An exposed β-strand flanked by a charged helix poses a mixed chemical problem: a binder has to deal with backbone hydrogen-bonding groups, greasy side chains and charges, all within a small area. The site here was such a surface on a CBS domain-containing protein from Chloroflexota, and the binder was a nanobody. Nothing was measured in a lab; every structure and every effect was computed.

Target sequence: MIARDIMTRTVYTIRPEASAQEAARLLDQKRISGAPVVDGDGRLIGMVTEADIISKVNREGLRVADIMSHELIVVSEETPLEEIAALLSERKIKRVPVVENGRLVGIVSRADIVHAVAAGHLIVRSW

Starting nanobody: QVQLQESGGGLVQAGGSLRLSCAASGRLYFLNIMGWFRQAPGKEREFVAAVHRLLDITYNADSVKGRFTISRDNAKNTVSLQMNSLKPEDTAVYYCAAGTTAPGDPEGYDYWGQGTQVTVSS

Modelled complex:
Amino acid sequence: MIARDIMTRTVYTIRPEASAQEAARLLDQKRISGAPVVDGDGRLIGMVTEADIISKVNREGLRVADIMSHELIVVSEETPLEEIAALLSERKIKRVPVVENGRLVGIVSRADIVHAVAAGHLIVRSW
Amino acid sequence: QVQLQESGGGLVQAGGSLRLSCAASGRLYFLNIMGWFRQAPGKEREFVAAVHRLLDITYNADSVKGRFTISRDNAKNTVSLQMNSLKPEDTAVYYCAAGTTAPGDPEGYDYWGQGTQVTVSS
């Protein structure tokens, strides 16, 4: 199985021009801890998290582009689930964006991996 | 593991051109950034150029901007550096590197090639 088979396709995103307050509202209203930042063409350019917002809480006039994480660890639609599971574990991250030709097409979370294991689609090999 | 193999180095006159190539093999799924560093004798290793393989974003050091062009072929897992308008100060060993994080920081690269010599004579 590959990322395409299990990824969440309906992803809440935000534009880099949005205010930090708009980002906080999105995360709060959707009860999510982070959102991909995409441009007008749908290209993934960053991630904004609760931690990013908290670090700037007393500053005004900030946009998402000013606070977002530029350290983008991503996978392709063709990435095997075993590799994604290893990535999430080794890098201690909760989710990874899935991109095709620079465009965001989905997200794979730890929950998606756990579901695949429970359904018998993934056997984690230990070395 | 990942193996990186450089090619294309050599001797060239100032003002000339060279094209370096780096072929990657092995477990490549996490290697979002591929690029080039160089090291002249007695100097620290310096960033030259990099490309994000999935986001198609390129990065260039100021010293080579406008003269060097990095490109990628994901089907062949190769990254190339077209070097134009070469100067004697571009003389160095050029290393291909691959990693998952910040393009200009050598500590962000997990895998390195053996290096290829580029010599630019005046």
């Amino acid at each position: 199985m590959i990322a395409r088979d299990i990824m969440t396709r309906t992803v809440y995103t935000i534009r880099p021009e949005a205010s930090a307050q708009e980002a906080a509202r999105l995360l709060d209203q959707k009860r999510i801890s982070g959102a991909p930042v995409v441009d007008g063409d749908g290209r993934l350019i960053g991630m904004v998290t609760e931690a990013d917002i908290i670090s700037k809480v007393n500053r005004e006039g900030l946009r998402v582009a000013d606070i977002m994480s530029h350290e983008l660890i991503v996978v392709s639609e063709e990435t095997p689930l075993e590799e994604i599971a290893a990535l999430l574990s080794e890098r201690k991250i909760k989710r990874v964006p899935v991109v095709e030709n620079g465009r965001l097409v989905g997200i794979v979370s730890r929950a998606d991996i756990v579901h695949a294991v429970a359904a018998g689609h993934l056997i984690v090999r230990s070395w | 593991q990942v193996q990186l193999q450089e090619s294309g180095g050599g001797l060239v006159q100032a003002g000339g051109s060279l094209r370096l190539s780096c072929a990657a093999s092995g477990r490549l799924y996490f290697l979002n950034i591929m690029g080039w560093f160089r090291q002249a004798p007695g100097k620290e290793r310096e960033f030259v150029a990099a490309v994000h393989r999935l986001l198609d974003i390129t990065y260039n050091a100021d010293s080579v901007k406008g003269r060097f062009t990095i490109s990628r072929d994901n089907a062949k897992n190769t990254v190339s550096l077209q070097m134009n308008s070469l100067k004697p100060e571009d003389t160095a060993v050029y290393y291909c590197a691959a990693g998952t994080t910040a393009p200009g920081d050598p500590e962000g690269y997990d895998y390195w090639g053996q290096g290829t010599q580029v010599t630019v004579s005046s």

Residues are numbered sequentially along each chain, not by an antibody scheme. Each variant was made from the running best and compared with it.

The first edit was Leu55→Gln in the nanobody's CDR2, where the leucine lay against the target's Leu44, Leu72, Val99 and Gly102. The variant ranked worse. It could not be placed with confidence, but a polar amide probably suited this greasy patch poorly.

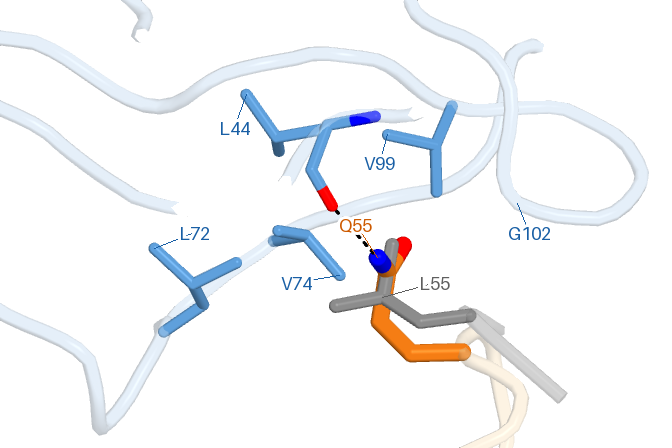
Leu55→Gln near target Leu44, Leu72 and Val99, with the old side chain gray, the new one orange and target residues blue. Throughout, dashed lines are the polar contacts of just the one model drawn; the description keeps to bonds found in a majority of the models.

Phe30→Ser, in CDR1, removed a ring that rested on the target's helical Leu87. This was a better predicted binder and became the running best. The serine made no consistent contact, and the binder's Arg27 stopped packing against target Glu83, so the contacts did not explain the gain.

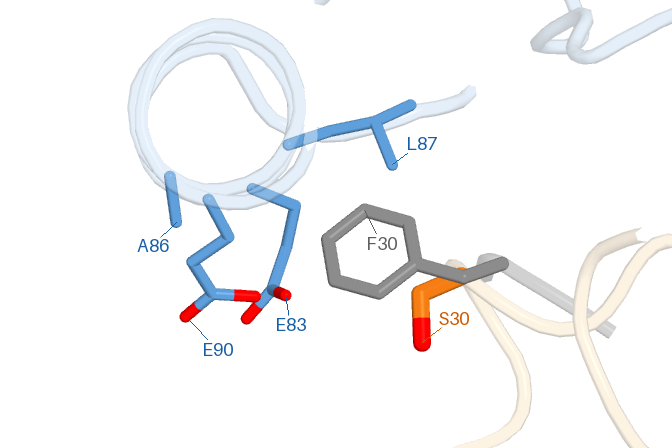
Phe30→Ser near target Glu83, Ala86, Leu87 and Glu90.

His52→Asn changed a CDR2 residue that hydrogen-bonded to the backbone of target Leu72. It ranked far worse, and no reliable complex emerged. Asparagine can form hydrogen bonds too, but may have lacked the reach or geometry for this one.

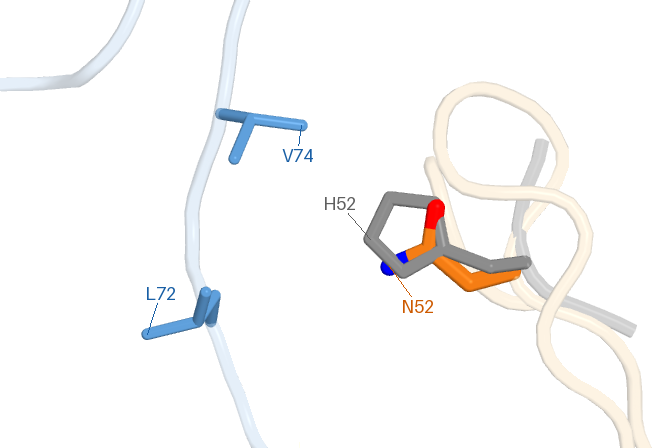
His52→Asn beside target Leu72 and Val74.

In CDR1, Tyr29→Val replaced a ring that covered the target's Thr79, Pro80 and Glu83. The variant was a much poorer predicted binder. Its placement was uncertain, though a short, branched side chain seemed unlikely to span the same surface.

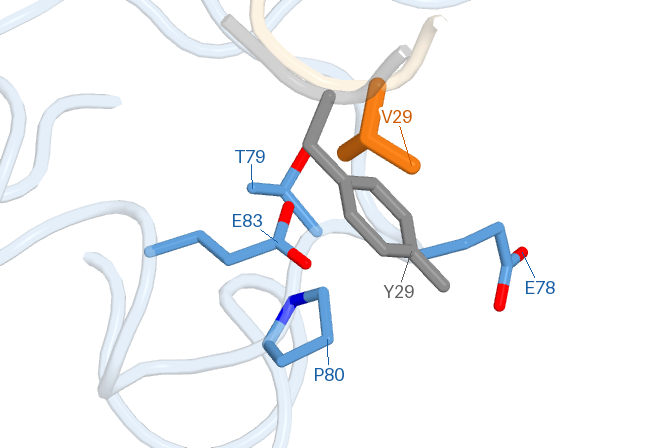
Tyr29→Val near target Thr79, Pro80 and Glu83.

Asp110→Glu lengthened a CDR3 acid that formed a salt bridge with target Arg91. The edit was predicted to be harmless, but brought no gain and was not kept. Glutamate preserved the bridge while coming close to the like charge of target Glu90, so the extra reach apparently bought nothing.

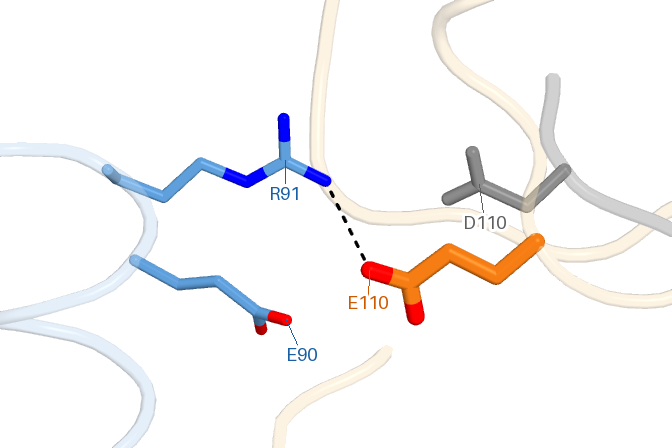
Asp110→Glu beside target Glu90 and Arg91.

Also in CDR3, Thr100→Glu altered a residue that both hydrogen-bonded to and lay against target Arg91. It ranked far worse, leaving no trustworthy model of the complex. An acid might have paired with the arginine, but the target's nearby Ile73, Leu87 and Glu90 probably made this a poor place for negative charge.

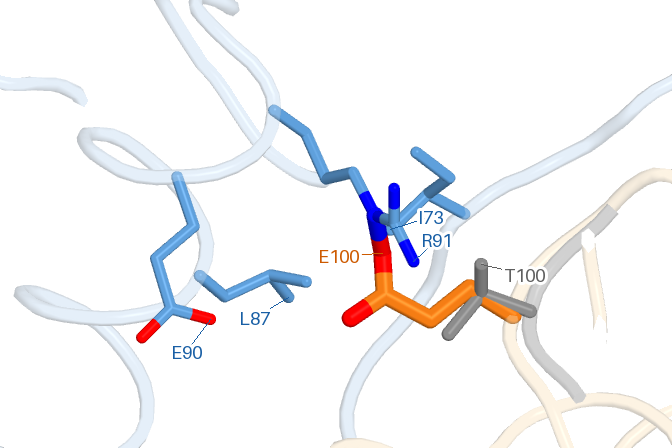
Thr100→Glu among target Ile73, Leu87, Glu90 and Arg91.

Tyr29→Ala cut the ring over target Thr79, Pro80 and Glu83 back to a methyl group. This was predicted to be harmful. Alanine only grazed those residues, and although the binder's Arg27 again packed on Glu83, that apparently could not replace the ring.

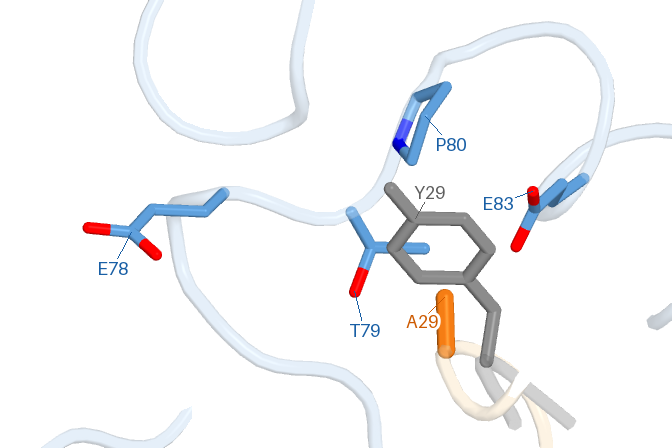
Tyr29→Ala near target Thr79, Pro80 and Glu83.

Asn32→Arg changed the CDR1 residue that hydrogen-bonded to the backbone of target Val74. The result was a far poorer predicted binder, with no dependable pose. A long, charged side chain may not have fitted where a compact amide had met the strand.

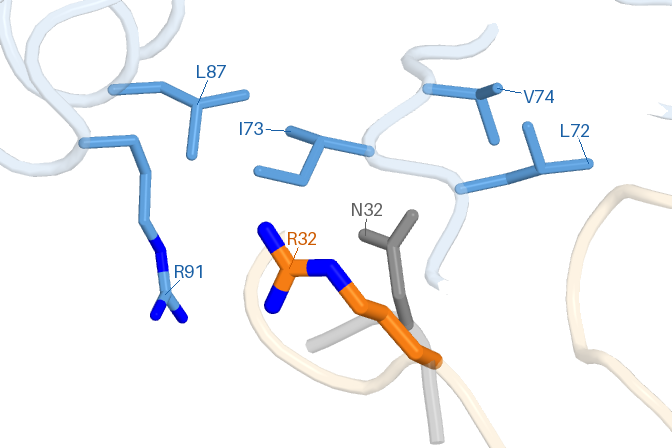
Asn32→Arg near target Ile73, Val74 and Arg91.

Asn32→Val put a small hydrophobic group in place of the same link to Val74. It too ranked far worse and could not be positioned reliably. Valine's side chain cannot hydrogen-bond, which suggested that compactness alone was insufficient.

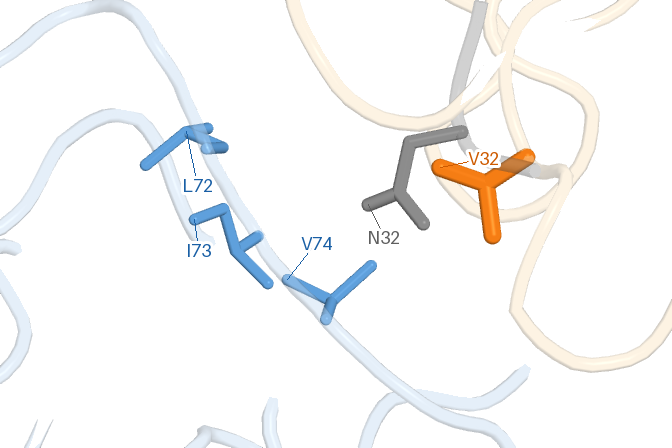
Asn32→Val beside target Leu72, Ile73 and Val74.

Asn32→Thr offered a hydroxyl in place of the amide bonded to Val74. The edit was predicted to be very harmful, and the binding mode was again unresolved. Taken together, the substitutions here implied a need for asparagine's particular shape and hydrogen-bonding geometry.

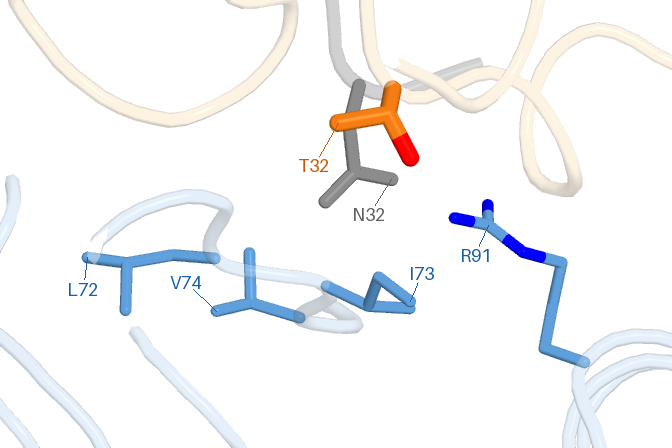
Asn32→Thr near target Ile73, Val74 and Arg91.

Asp56→Arg reversed a CDR2 charge that had been paired with target Arg43. The variant ranked worse. The new arginine lay against target Asn101, and the binder's Leu54 gained a backbone hydrogen bond to Gly102, but His52 lost its bond to Leu72 and Leu55 left Gly102. Losing the salt bridge and disturbing the loop could both have contributed.

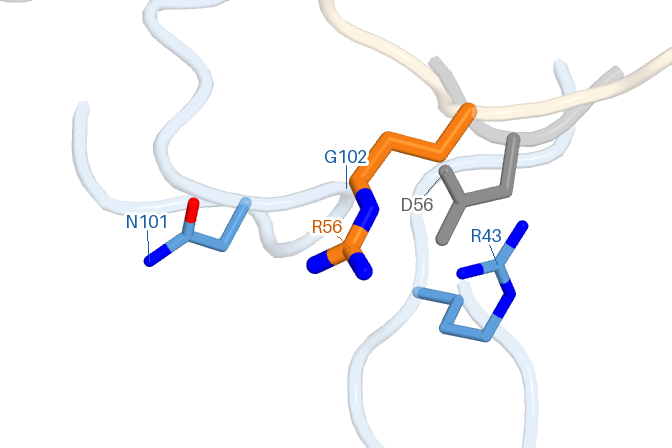
Asp56→Arg near target Arg43, Asn101 and Gly102.

Thr100→Ile exchanged the hydroxyl bonded to target Arg91 for more hydrocarbon. It was predicted to be helpful and became the running best, which now carried Ser30 and Ile100. The isoleucine nestled against the target's Ile73, Leu87 and Arg91. That nonpolar packing seemed to outweigh the loss of both the hydrogen bond and the salt bridge from binder Asp110 to Arg91.

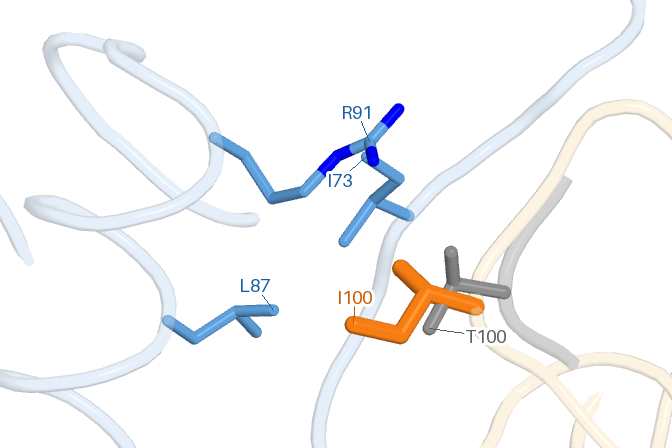
Thr100→Ile among target Ile73, Leu87 and Arg91.

His52→Asp put an acid at the hydrogen bond to the target's Leu72 backbone. This was a much poorer predicted binder, for which no convincing pose was found. Like asparagine, aspartate is shorter than histidine, so both may have fallen short of the strand.

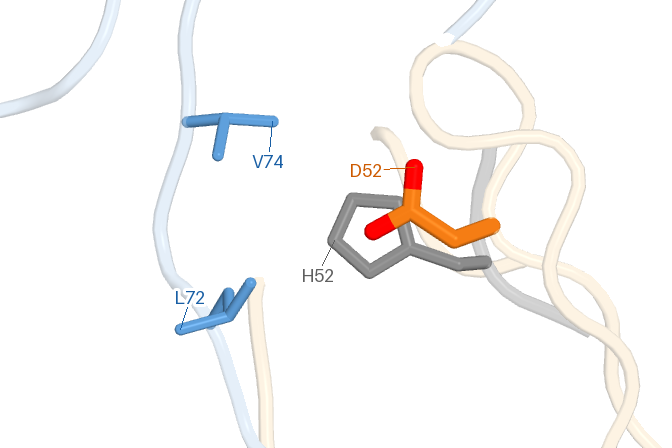
His52→Asp beside target Leu72 and Val74.

Leu55→Thr shortened a side chain that, in the running best, touched target Leu44, Leu72, Val74, Val99 and Gly102. It ranked worse. Threonine merely brushed Leu44, Leu72 and Gly102, although the binder's His52 now packed against Leu72. As with glutamine, the likely cost was a loss of hydrophobic contact.

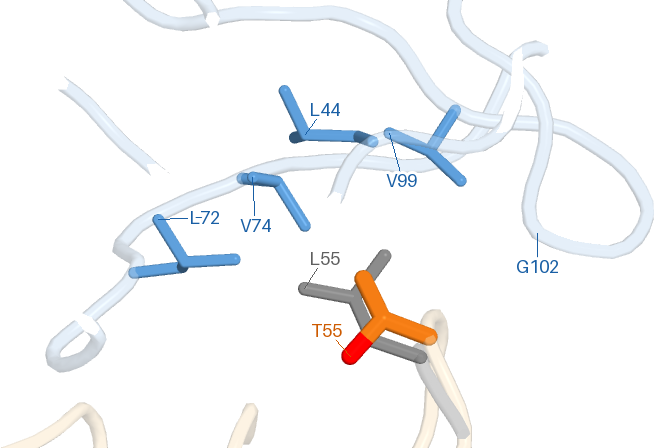
Leu55→Thr near target Leu44, Leu72, Val74 and Val99.

Thr101→Asp added a charge at a CDR3 position then resting on target Ile73. The edit was predicted to be harmful. Aspartate kept that contact and formed a salt bridge with Arg91, but it also sat close to target Glu71. Repulsion there, perhaps with the cost of stripping water from a carboxylate, may have outweighed the bridge.

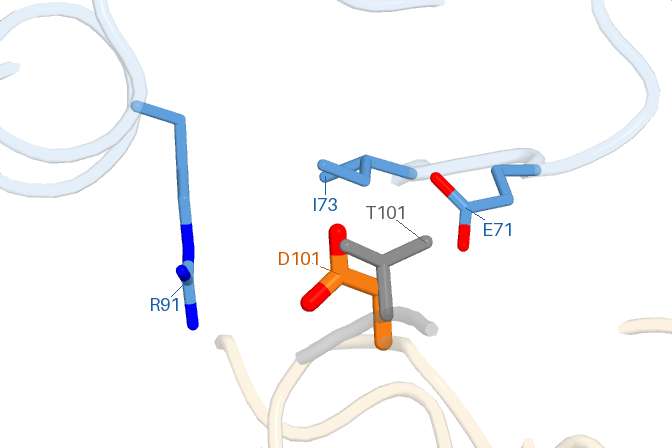
Thr101→Asp near target Glu71, Ile73 and Arg91.

Tyr29→Pro swapped the aromatic ring on target Thr79, Pro80 and Glu83 for a small, rigid one. The variant was a poorer predicted binder, and proline made only glancing contact with Thr79 and Glu83. Every smaller residue tried here had lost ground, pointing to a need for broad coverage, though the contacts did not show why valine fared worst.

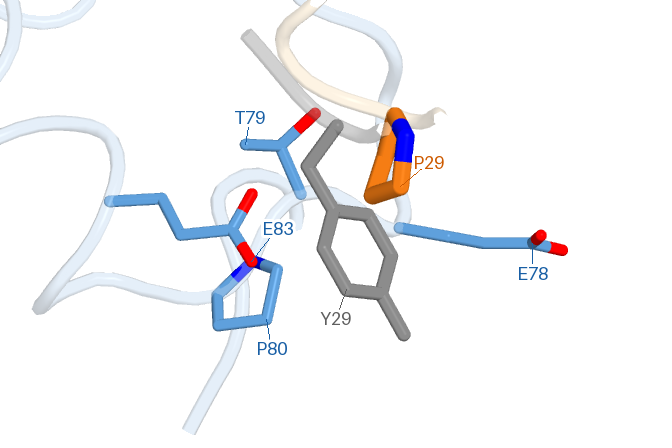
Tyr29→Pro near target Thr79, Pro80 and Glu83.

Thr101→Tyr placed a large aromatic group where threonine touched target Ile73. It ranked far better and became the running best. Tyrosine stretched along the target's Glu71, Leu72 and Ile73, while the binder's Ile100 gained contact with Glu90 and its Pro103 lost contact with Glu71. The ring probably helped by covering more of the strand without aspartate's charge.

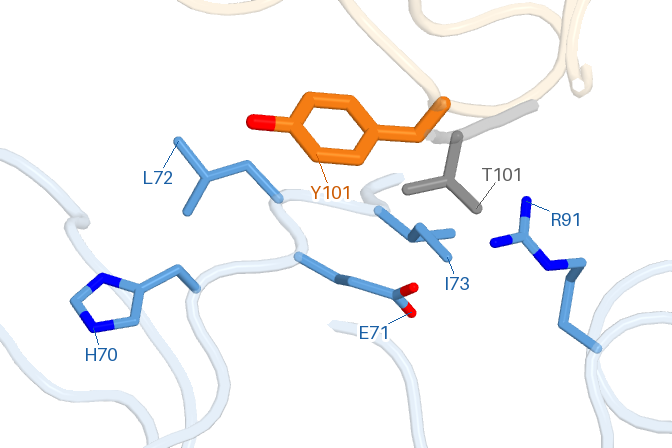
Thr101→Tyr beside target Glu71, Leu72 and Ile73.

Ile100→Asn introduced an amide where isoleucine packed among target Ile73, Leu87, Glu90 and Arg91. This ranked far worse. Asparagine scarcely reached Ile73, Leu87 and Arg91, and the neighboring Tyr101 came away from Leu72 and Ile73. Consistent with the glutamate result, the spot appeared to favor a branched, nonpolar residue, which may also have held the tyrosine in place.

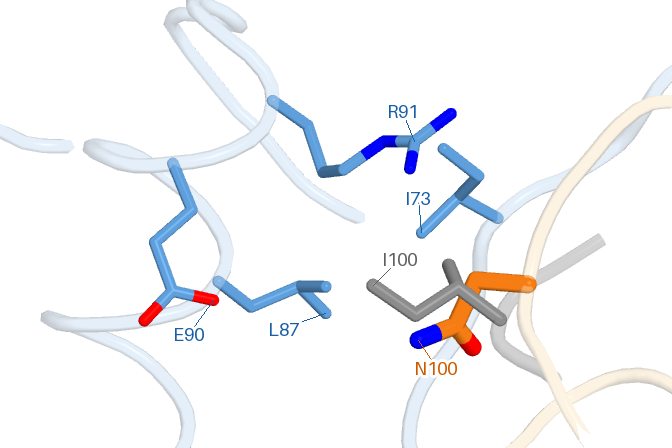
Ile100→Asn among target Ile73, Leu87, Glu90 and Arg91.

The overall best design carried Phe30→Ser, Thr100→Ile and Thr101→Tyr. It was a far better predicted binder than the starting nanobody, and its interface was modelled with confidence.

Final nanobody: QVQLQESGGGLVQAGGSLRLSCAASGRLYSLNIMGWFRQAPGKEREFVAAVHRLLDITYNADSVKGRFTISRDNAKNTVSLQMNSLKPEDTAVYYCAAGIYAPGDPEGYDYWGQGTQVTVSS

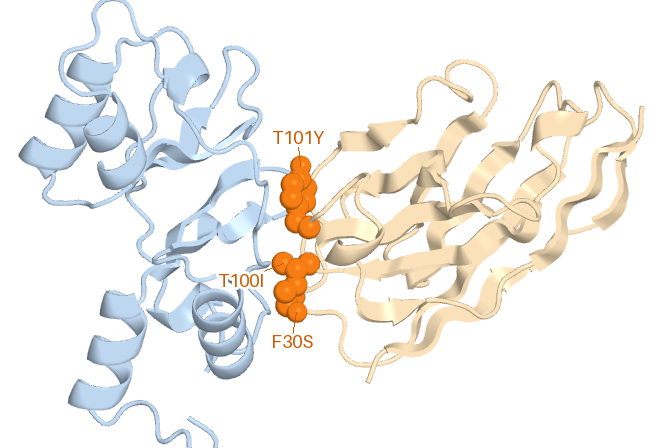
The final complex, with the target pale blue, the binder pale orange and the side chains that differ from the start as orange spheres.

For this target, the predictions favored precise hydrogen bonds to the backbone, surrounded by nonpolar and aromatic packing. The binder's Asn32 and His52 supplied those bonds, to target Val74 and Leu72, and neither tolerated any replacement tried. Around them, the preferred residues were a tyrosine at binder position 29 over Thr79, Pro80 and Glu83, a leucine at 55 against Leu72 and Val99, an isoleucine at 100 between Ile73 and the helix, and a tyrosine at 101 along Glu71 to Ile73. Serine was preferred to phenylalanine at 30, for unclear reasons. The binder's Leu54, lying on Val74 to Ser76 and Val99, and Arg27, paired with Glu83, also took part but were never varied.

The predictions argued against shrinking binder position 29, making 55 polar, reversing the charge at 56, or placing an amide at 100 or an acid at 100 or 101. A salt bridge to target Arg91 appeared dispensable: the best design had none, and covering the hydrocarbon around that arginine was favored over pairing with its charge.